Designing a binder for a Pannonibacter DUF2336 domain-containing protein

Target: MNPSADARSELMQKLADILLLRADQNSVEELQLFDQVIQRLLDDSPLDDRVRLAEKIGPFAGTPTGLAVRLAQDELQVARPVLEHSPALGPQELAALAEDLGEDHLECMTRRGDLPADVSDTLVRRGQVRVWRRLAGNRRIRLSEGALASLAKAAQDDAALREEMTLRADLTPRICRSLIPFVGKETQERLKELAAGKLTAEDLEGIARRRKIRRKLGTLLDTSNTGRLWRAITLGSALLDDVILLMLEDDRLTNAADLIALACNTHKAHVRSAVFSVEGDRLLHFARLAGLSVSSFAHLVRARSKHMHIQPDHAEALIERFASETPSELERKRARSDFAAHRPRRPPSETPSS

Starting binder: MDEDEREEFEEAFEDAEKELEHLRKNIDKGDLDADEILEAFVEVIEDIFYAFGDFSDDDDHYKEMKKDVMKLLRIFFDYEKRKEKD

Predicted complex (target, then binder):
Amino acid sequence: MNPSADARSELMQKLADILLLRADQNSVEELQLFDQVIQRLLDDSPLDDRVRLAEKIGPFAGTPTGLAVRLAQDELQVARPVLEHSPALGPQELAALAEDLGEDHLECMTRRGDLPADVSDTLVRRGQVRVWRRLAGNRRIRLSEGALASLAKAAQDDAALREEMTLRADLTPRICRSLIPFVGKETQERLKELAAGKLTAEDLEGIARRRKIRRKLGTLLDTSNTGRLWRAITLGSALLDDVILLMLEDDRLTNAADLIALACNTHKAHVRSAVFSVEGDRLLHFARLAGLSVSSFAHLVRARSKHMHIQPDHAEALIERFASETPSELERKRARSDFAAHRPRRPPSETPSS
Amino acid sequence: MDEDEREEFEEAFEDAEKELEHLRKNIDKGDLDADEILEAFVEVIEDIFYAFGDFSDDDDHYKEMKKDVMKLLRIFFDYEKRKEKD
């Protein structure tokens, strides 16, 4: 090993440690000197040492802006933690980097939650399909209507980009209409509802979340392995409501009943009987015991009613009874706490409670 | 901080200050090669950090440590600038 390289790396890393120790207490002059010295040490540092430095300082706002910009312009391995995470890169720095960097680096920038509209506009203009797909999939930022229009036009020829675009809450009615000719019937209806103001950002996050579950747990869903699906739910890998909705999409009403039975800690024959009976009182009881949302219950009852040829009026009345008798969110939290003493553990919900 | 800890800090800090002055003189003499100089910088910053070490939440000790780090950075900057002219 080269002793000079070892000493250079050790000095650089220790200076970074001291810089970060009380990062909010460095004066402008002190930051300038740290910046100048660390950059000089970096000039002759091997790749692994530069990566280590970048990973160390990437999450910290107290990093000198010049150093952060320098690392952002380095080889991709070095630049990635800084481009993806660094608070030291402000709007001006991000704008300059977006104008100058190549496709691989631009893709890293698309993962940020703090992109101003002018920076994301530049990413759309300078990026290619990988950048466009990532940017469209970044639902933590809002895109300008110009950026949305450009991405929607590109989505006509790219199915992955199209899929990401149709999940965005910031689509305007005009953009929704432009996408409709290129998507299937279910997505057309979703885009029409979004354009009409009938979908929330929360609804769209549910759709995106369920698509992720289908990728991760698709084999268990396809083989109807309800026992392993329930285990995944108890470990926090999926929400019960999401798995029920996925089973209903696949026309697997019996499996949904079996999953509800697991959530209720009761024999599946009892819940199957409740689902496939014309009378709905027992189904309502099991749905409350399992803790289904009103939305999940509504989908379940509608699928049941279609399967069993129950009048739509009777289905909607059952849904309304569940909705009207469902406690407020605060009351549901209290009831769930009391009930948890008598049923299998549930993982913490990823959906914020209010 | 108890009296023993204060005495230990002051002694270690004085040692770091002496090392800074020794480092500057050695660079000026020109007897060290680039590797030896870098190793000397590492040794001095380790001693500065050691002097600060267990007292990291004491504002006065932090300020003294930072003052020495700034001196070290100035010495390094001056050395690098001289090296560029060669």

All structures and binding outcomes here come from computation rather than measurement.

Binder Ser56, in a loop, makes a backbone hydrogen bond to target Arg22. Is Ser56Val likely to make the binder stickier?

Prediction: No, binding is likely unchanged, and the starting design remains the baseline. Valine keeps the bond, which does not involve this position's side chain.

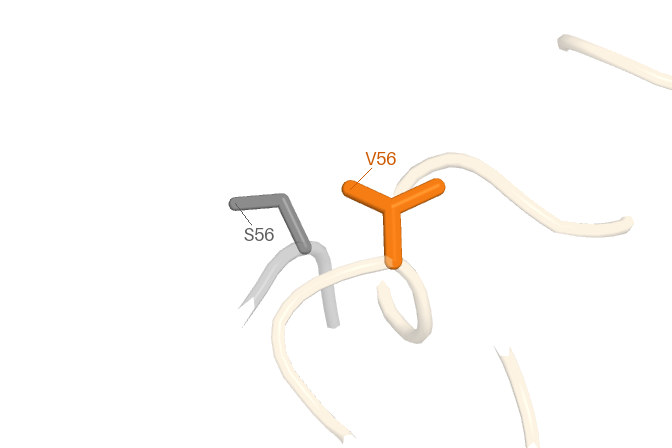
Ser56Val, with the old side chain gray and the new one orange; target residues, blue in close-ups, are too distant to appear here. These views use one predicted model apiece and draw its polar contacts as dashes; the discussion ignores those that don't recur across predictions.

In binder helix 3, Leu73 nestles against target Leu15, Leu33, Phe34 and Val37, while Phe77 touches target Gln36. Does Leu73Lys+Phe77Tyr raise binding?

Prediction: It doesn't; expected binding falls sharply, and the baseline stays. The variant has no reliable bound arrangement. Burying a charged lysine among hydrophobic residues is the likely cost, though the tyrosine's share cannot be separated.

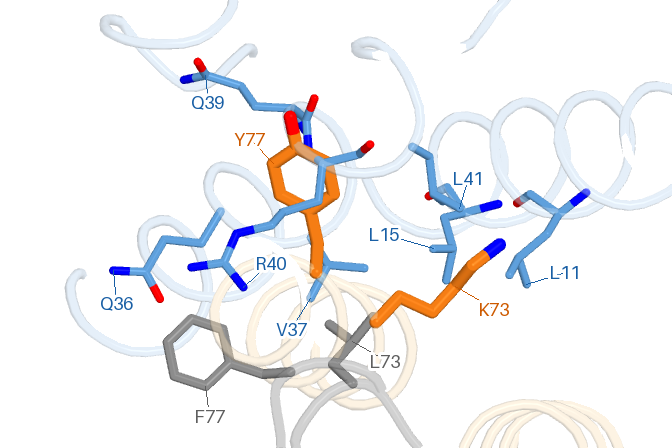
Leu73Lys+Phe77Tyr laid onto the baseline's pose, near target Leu15, Gln36, Val37 and Arg40.

In binder helix 2, Val42 contacts target Ala7, Glu10 and Leu11, and Phe52 grazes target Leu21. Should one worry that Val42Lys+Phe52Ala might harm binding?

Prediction: No, it should enhance binding, and this variant becomes the baseline. Lys42 gives up Leu11, keeps Ala7 and forms a salt bridge with Glu10. Ala52 makes no consistent contact, while binder Phe55 gains a backbone hydrogen bond to target Arg22. Pairing opposite charges may help, but neither change can take the credit alone.

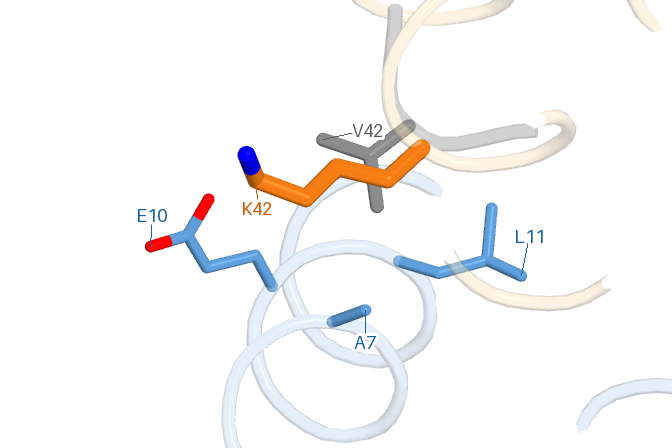
Val42Lys beside target Ala7, Glu10 and Leu11.

Binder loop residue Phe55 rests on target Leu21 and bonds to Arg22 through the backbone. Binder Glu84, in helix 3, forms a salt bridge with target Arg40. Does Phe55Ile+Glu84Asp send binding up, down or leave it flat?

Prediction: Flat, so the baseline stays. All these contacts survive, probably because isoleucine is still hydrophobic and aspartate still negative.

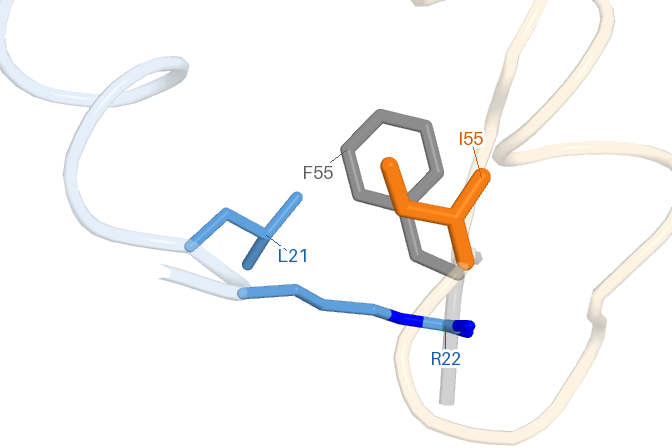
Phe55Ile beside target Leu21 and Arg22.

Arg74, in binder helix 3, lies against target Leu33. Is Arg74His likely to make the binder stickier?

Prediction: No, binding is likely about the same, and the change is not kept. Histidine also reaches Leu33, suggesting that this contact needs neither arginine's length nor its charge.

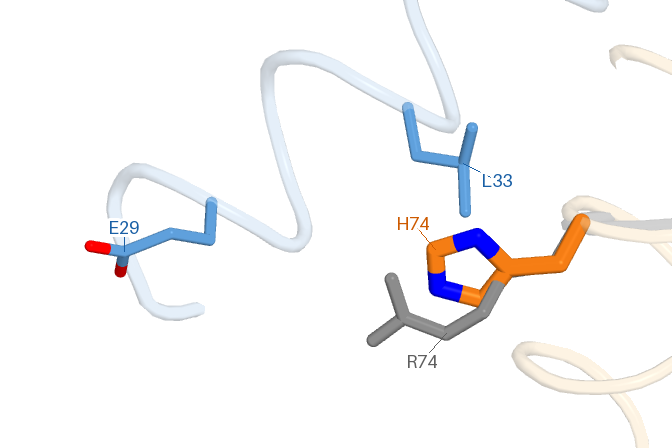
Arg74His beside target Glu29 and Leu33.

Asp35, in binder helix 2, touches target Ser4 and hydrogen-bonds to it. Does Asp35Ile raise binding?

Prediction: It doesn't; modelled binding drops, and the baseline stays. Isoleucine touches Ser4 without the hydrogen bond. Binder Phe76 gains contact with target Leu11, but binder Leu38, Lys42 and Phe55 lose target Arg8, Ala7 and Leu21, respectively. A bulky, branched hydrophobic group may sit poorly at this polar spot and shift the binder.

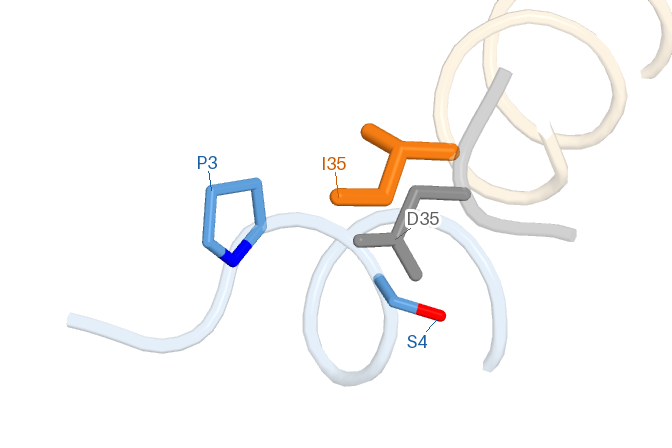
Asp35Ile beside target Pro3 and Ser4.

Binder Leu73 sits in the hydrophobic patch of target Leu15, Leu33, Phe34 and Val37. Is there reason to fear that Leu73Met might harm binding?

Prediction: No, binding should improve, and this variant becomes the baseline. Methionine touches the same residues, and binder Phe77 now also reaches target Arg40. The longer, more flexible side chain may fit the patch more snugly while remaining nonpolar.

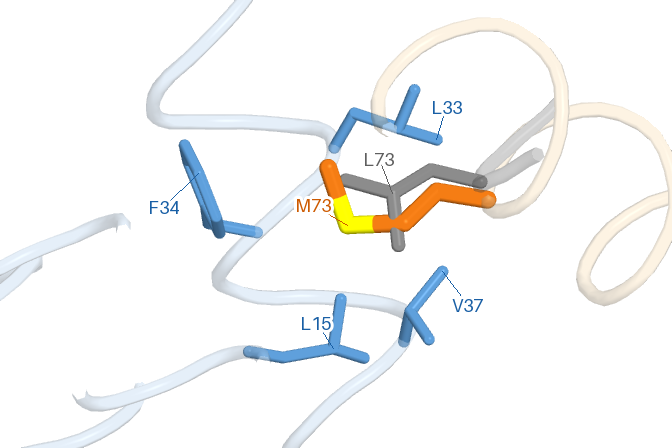
Leu73Met among target Leu15, Leu33, Phe34 and Val37.

Binder Asp35 still hydrogen-bonds to target Ser4. Up, down or flat: how does Asp35Glu affect binding?

Prediction: Flat, and aspartate stays. Glutamate touches Ser4 but loses the hydrogen bond, so the loss of that bond alone is unlikely to explain the isoleucine result.

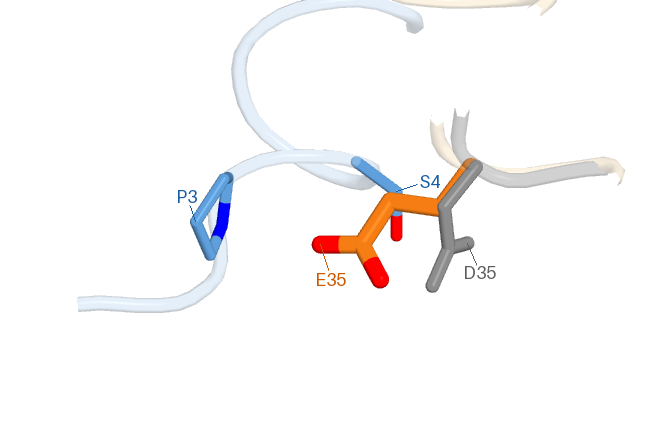
Asp35Glu beside target Pro3 and Ser4.

Phe41, in binder helix 2, contacts target Leu11, and binder Phe55 contacts target Leu21. Is Phe41Met+Phe55Tyr likely to make the binder stickier?

Prediction: No, binding is likely unchanged, and the baseline stays. Both new side chains keep their partners, although binder Phe77 loses target Arg40. These leucines seem to accept more than one shape of nonpolar surface.

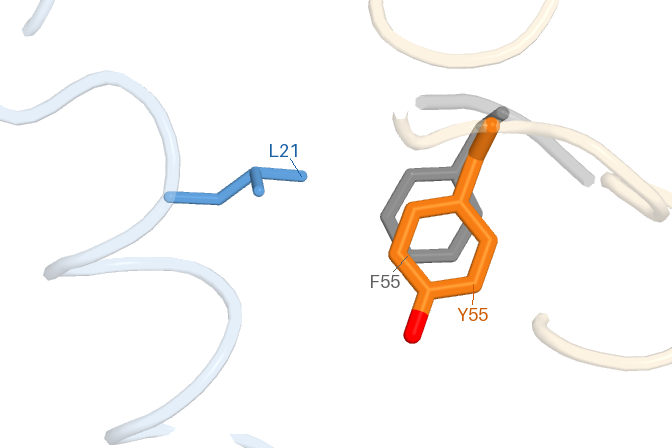
Phe55Tyr beside target Leu21.

Met70, in binder helix 3, lies against target Glu30 and Phe34. Does Met70Arg raise binding?

Prediction: It doesn't; expected binding is level, and methionine stays. Arginine forms a salt bridge with Glu30 but loses Phe34, and binder Lys66 fits less closely against Glu30. The new charge pair may merely offset the lost packing.

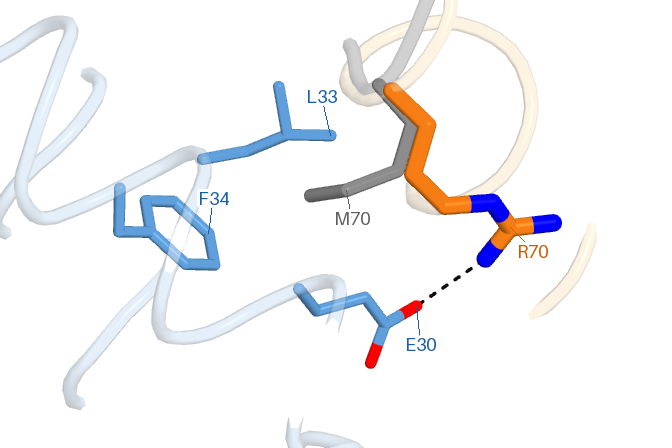
Met70Arg beside target Glu30, Leu33 and Phe34.

Binder Asp35 touches and hydrogen-bonds to target Ser4. Should one worry that Asp35Gly might harm binding?

Prediction: No, it seems to leave binding alone, and the baseline stays. Glycine only brushes Ser4. Since having no side chain is tolerated, isoleucine's penalty probably comes from what it adds.

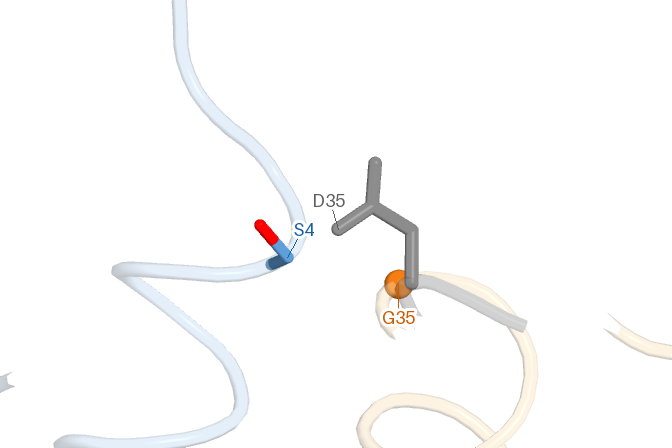
Asp35Gly beside target Ser4.

Binder Lys42 touches target Ala7 and forms a salt bridge with target Glu10. Up, down or flat: how does Lys42Ala affect binding?

Prediction: Flat, and lysine stays. Alanine keeps only Ala7, so the salt bridge appears dispensable. The earlier predicted gain from Val42Lys+Phe52Ala may owe more to removing valine or phenylalanine, but the contacts do not settle this.

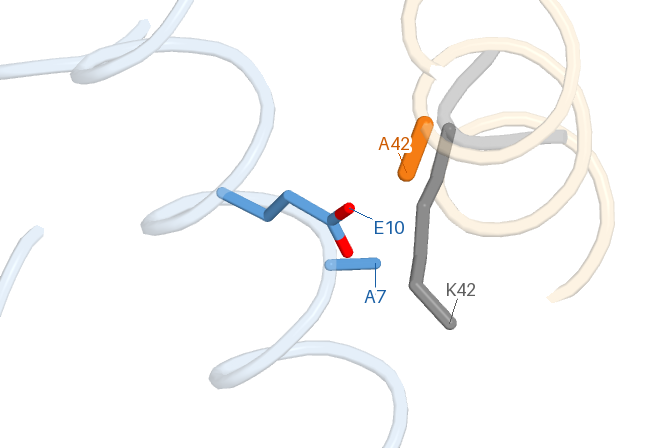
Lys42Ala beside target Ala7 and Glu10.

Glu39, in binder helix 2, skims target Pro3 and Ala7, while binder Glu84 pairs with target Arg40. Is Glu39Tyr+Glu84Pro likely to make the binder stickier?

Prediction: No, binding is likely unchanged, and neither change is kept. Tyrosine only grazes Ala7, proline has no lasting contact, and binder Phe77 loses Arg40. Unless the changes cancel, the salt bridge near the binder's end seems to contribute little.

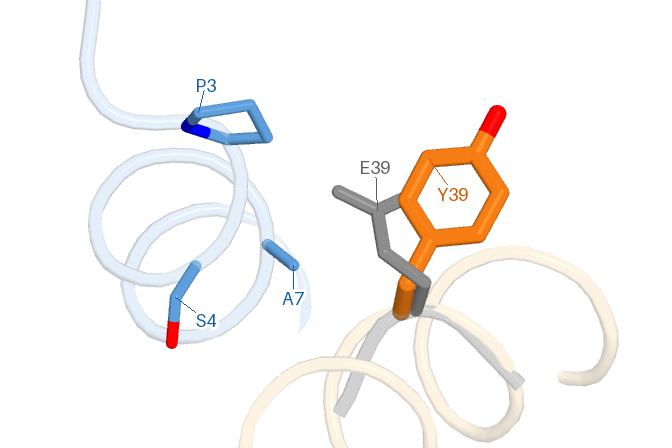
Glu39Tyr beside target Pro3, Ser4 and Ala7.

Binder Phe55 touches target Leu21, and binder Met73 contacts target Leu15, Leu33, Phe34 and Val37. Does Phe55Val+Met73Lys raise binding?

Prediction: It doesn't; expected binding falls steeply, and the baseline stays. No dependable bound structure emerges. Lysine is the likelier cause, since both variants carrying it at 73 fare very poorly while position 55 accepts isoleucine and tyrosine, though it is never tested alone.

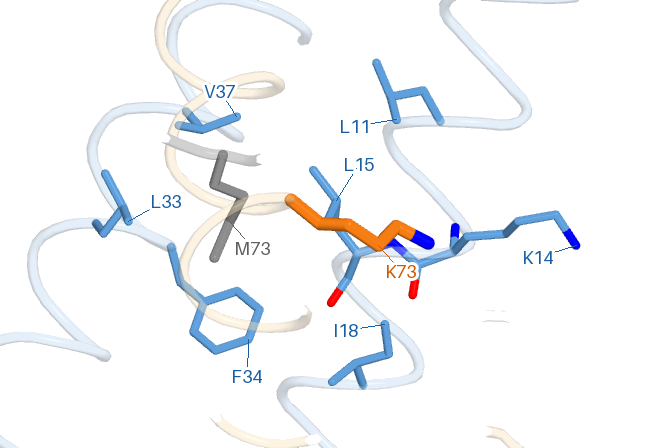
Met73Lys laid onto the baseline's pose, near target Leu15, Leu33, Phe34 and Val37.

The best design carries Val42Lys+Phe52Ala+Leu73Met. It is predicted to bind better than the start, with a confidently modelled interface.

Final binder: MDEDEREEFEEAFEDAEKELEHLRKNIDKGDLDADEILEAFKEVIEDIFYAAGDFSDDDDHYKEMKKDVMKLMRIFFDYEKRKEKD

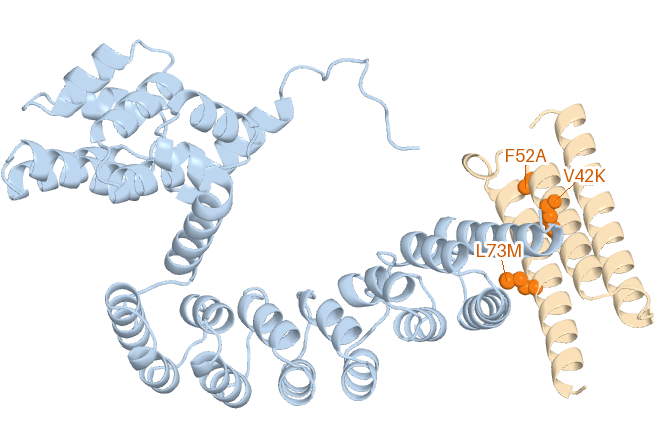
The final complex, with the target pale blue, the binder pale orange and the side chains that differ from the start as orange spheres.

The predictions favor a hydrophobic side chain at binder position 73, methionine over leucine, facing target Leu15, Leu33, Phe34 and Val37. Around it, binder Phe41, Ile45, Phe49, Met65, Val69 and Phe76 cover a nonpolar surface that includes target Leu11, Ile18 and Leu41. On the polar rim, binder Asp59 pairs with target Arg22, and binder Lys66 engages target Gln25, Asn26 and Glu30. Of these supporting positions, only 41 is varied, so their importance is inferred from contacts.

The predictions also favor Lys42 together with Ala52, though alanine serves about as well at 42. Binder position 55 accepts several largely nonpolar side chains, and 56, 70, 74 and 84 tolerate the replacements tried. Salt bridges from 42, 70 or 84 bring no clear predicted benefit of their own. Position 35 accepts an acidic residue or glycine. The choices to avoid are isoleucine at 35 and, above all, lysine at 73, which would put a charge into the target's hydrophobic patch.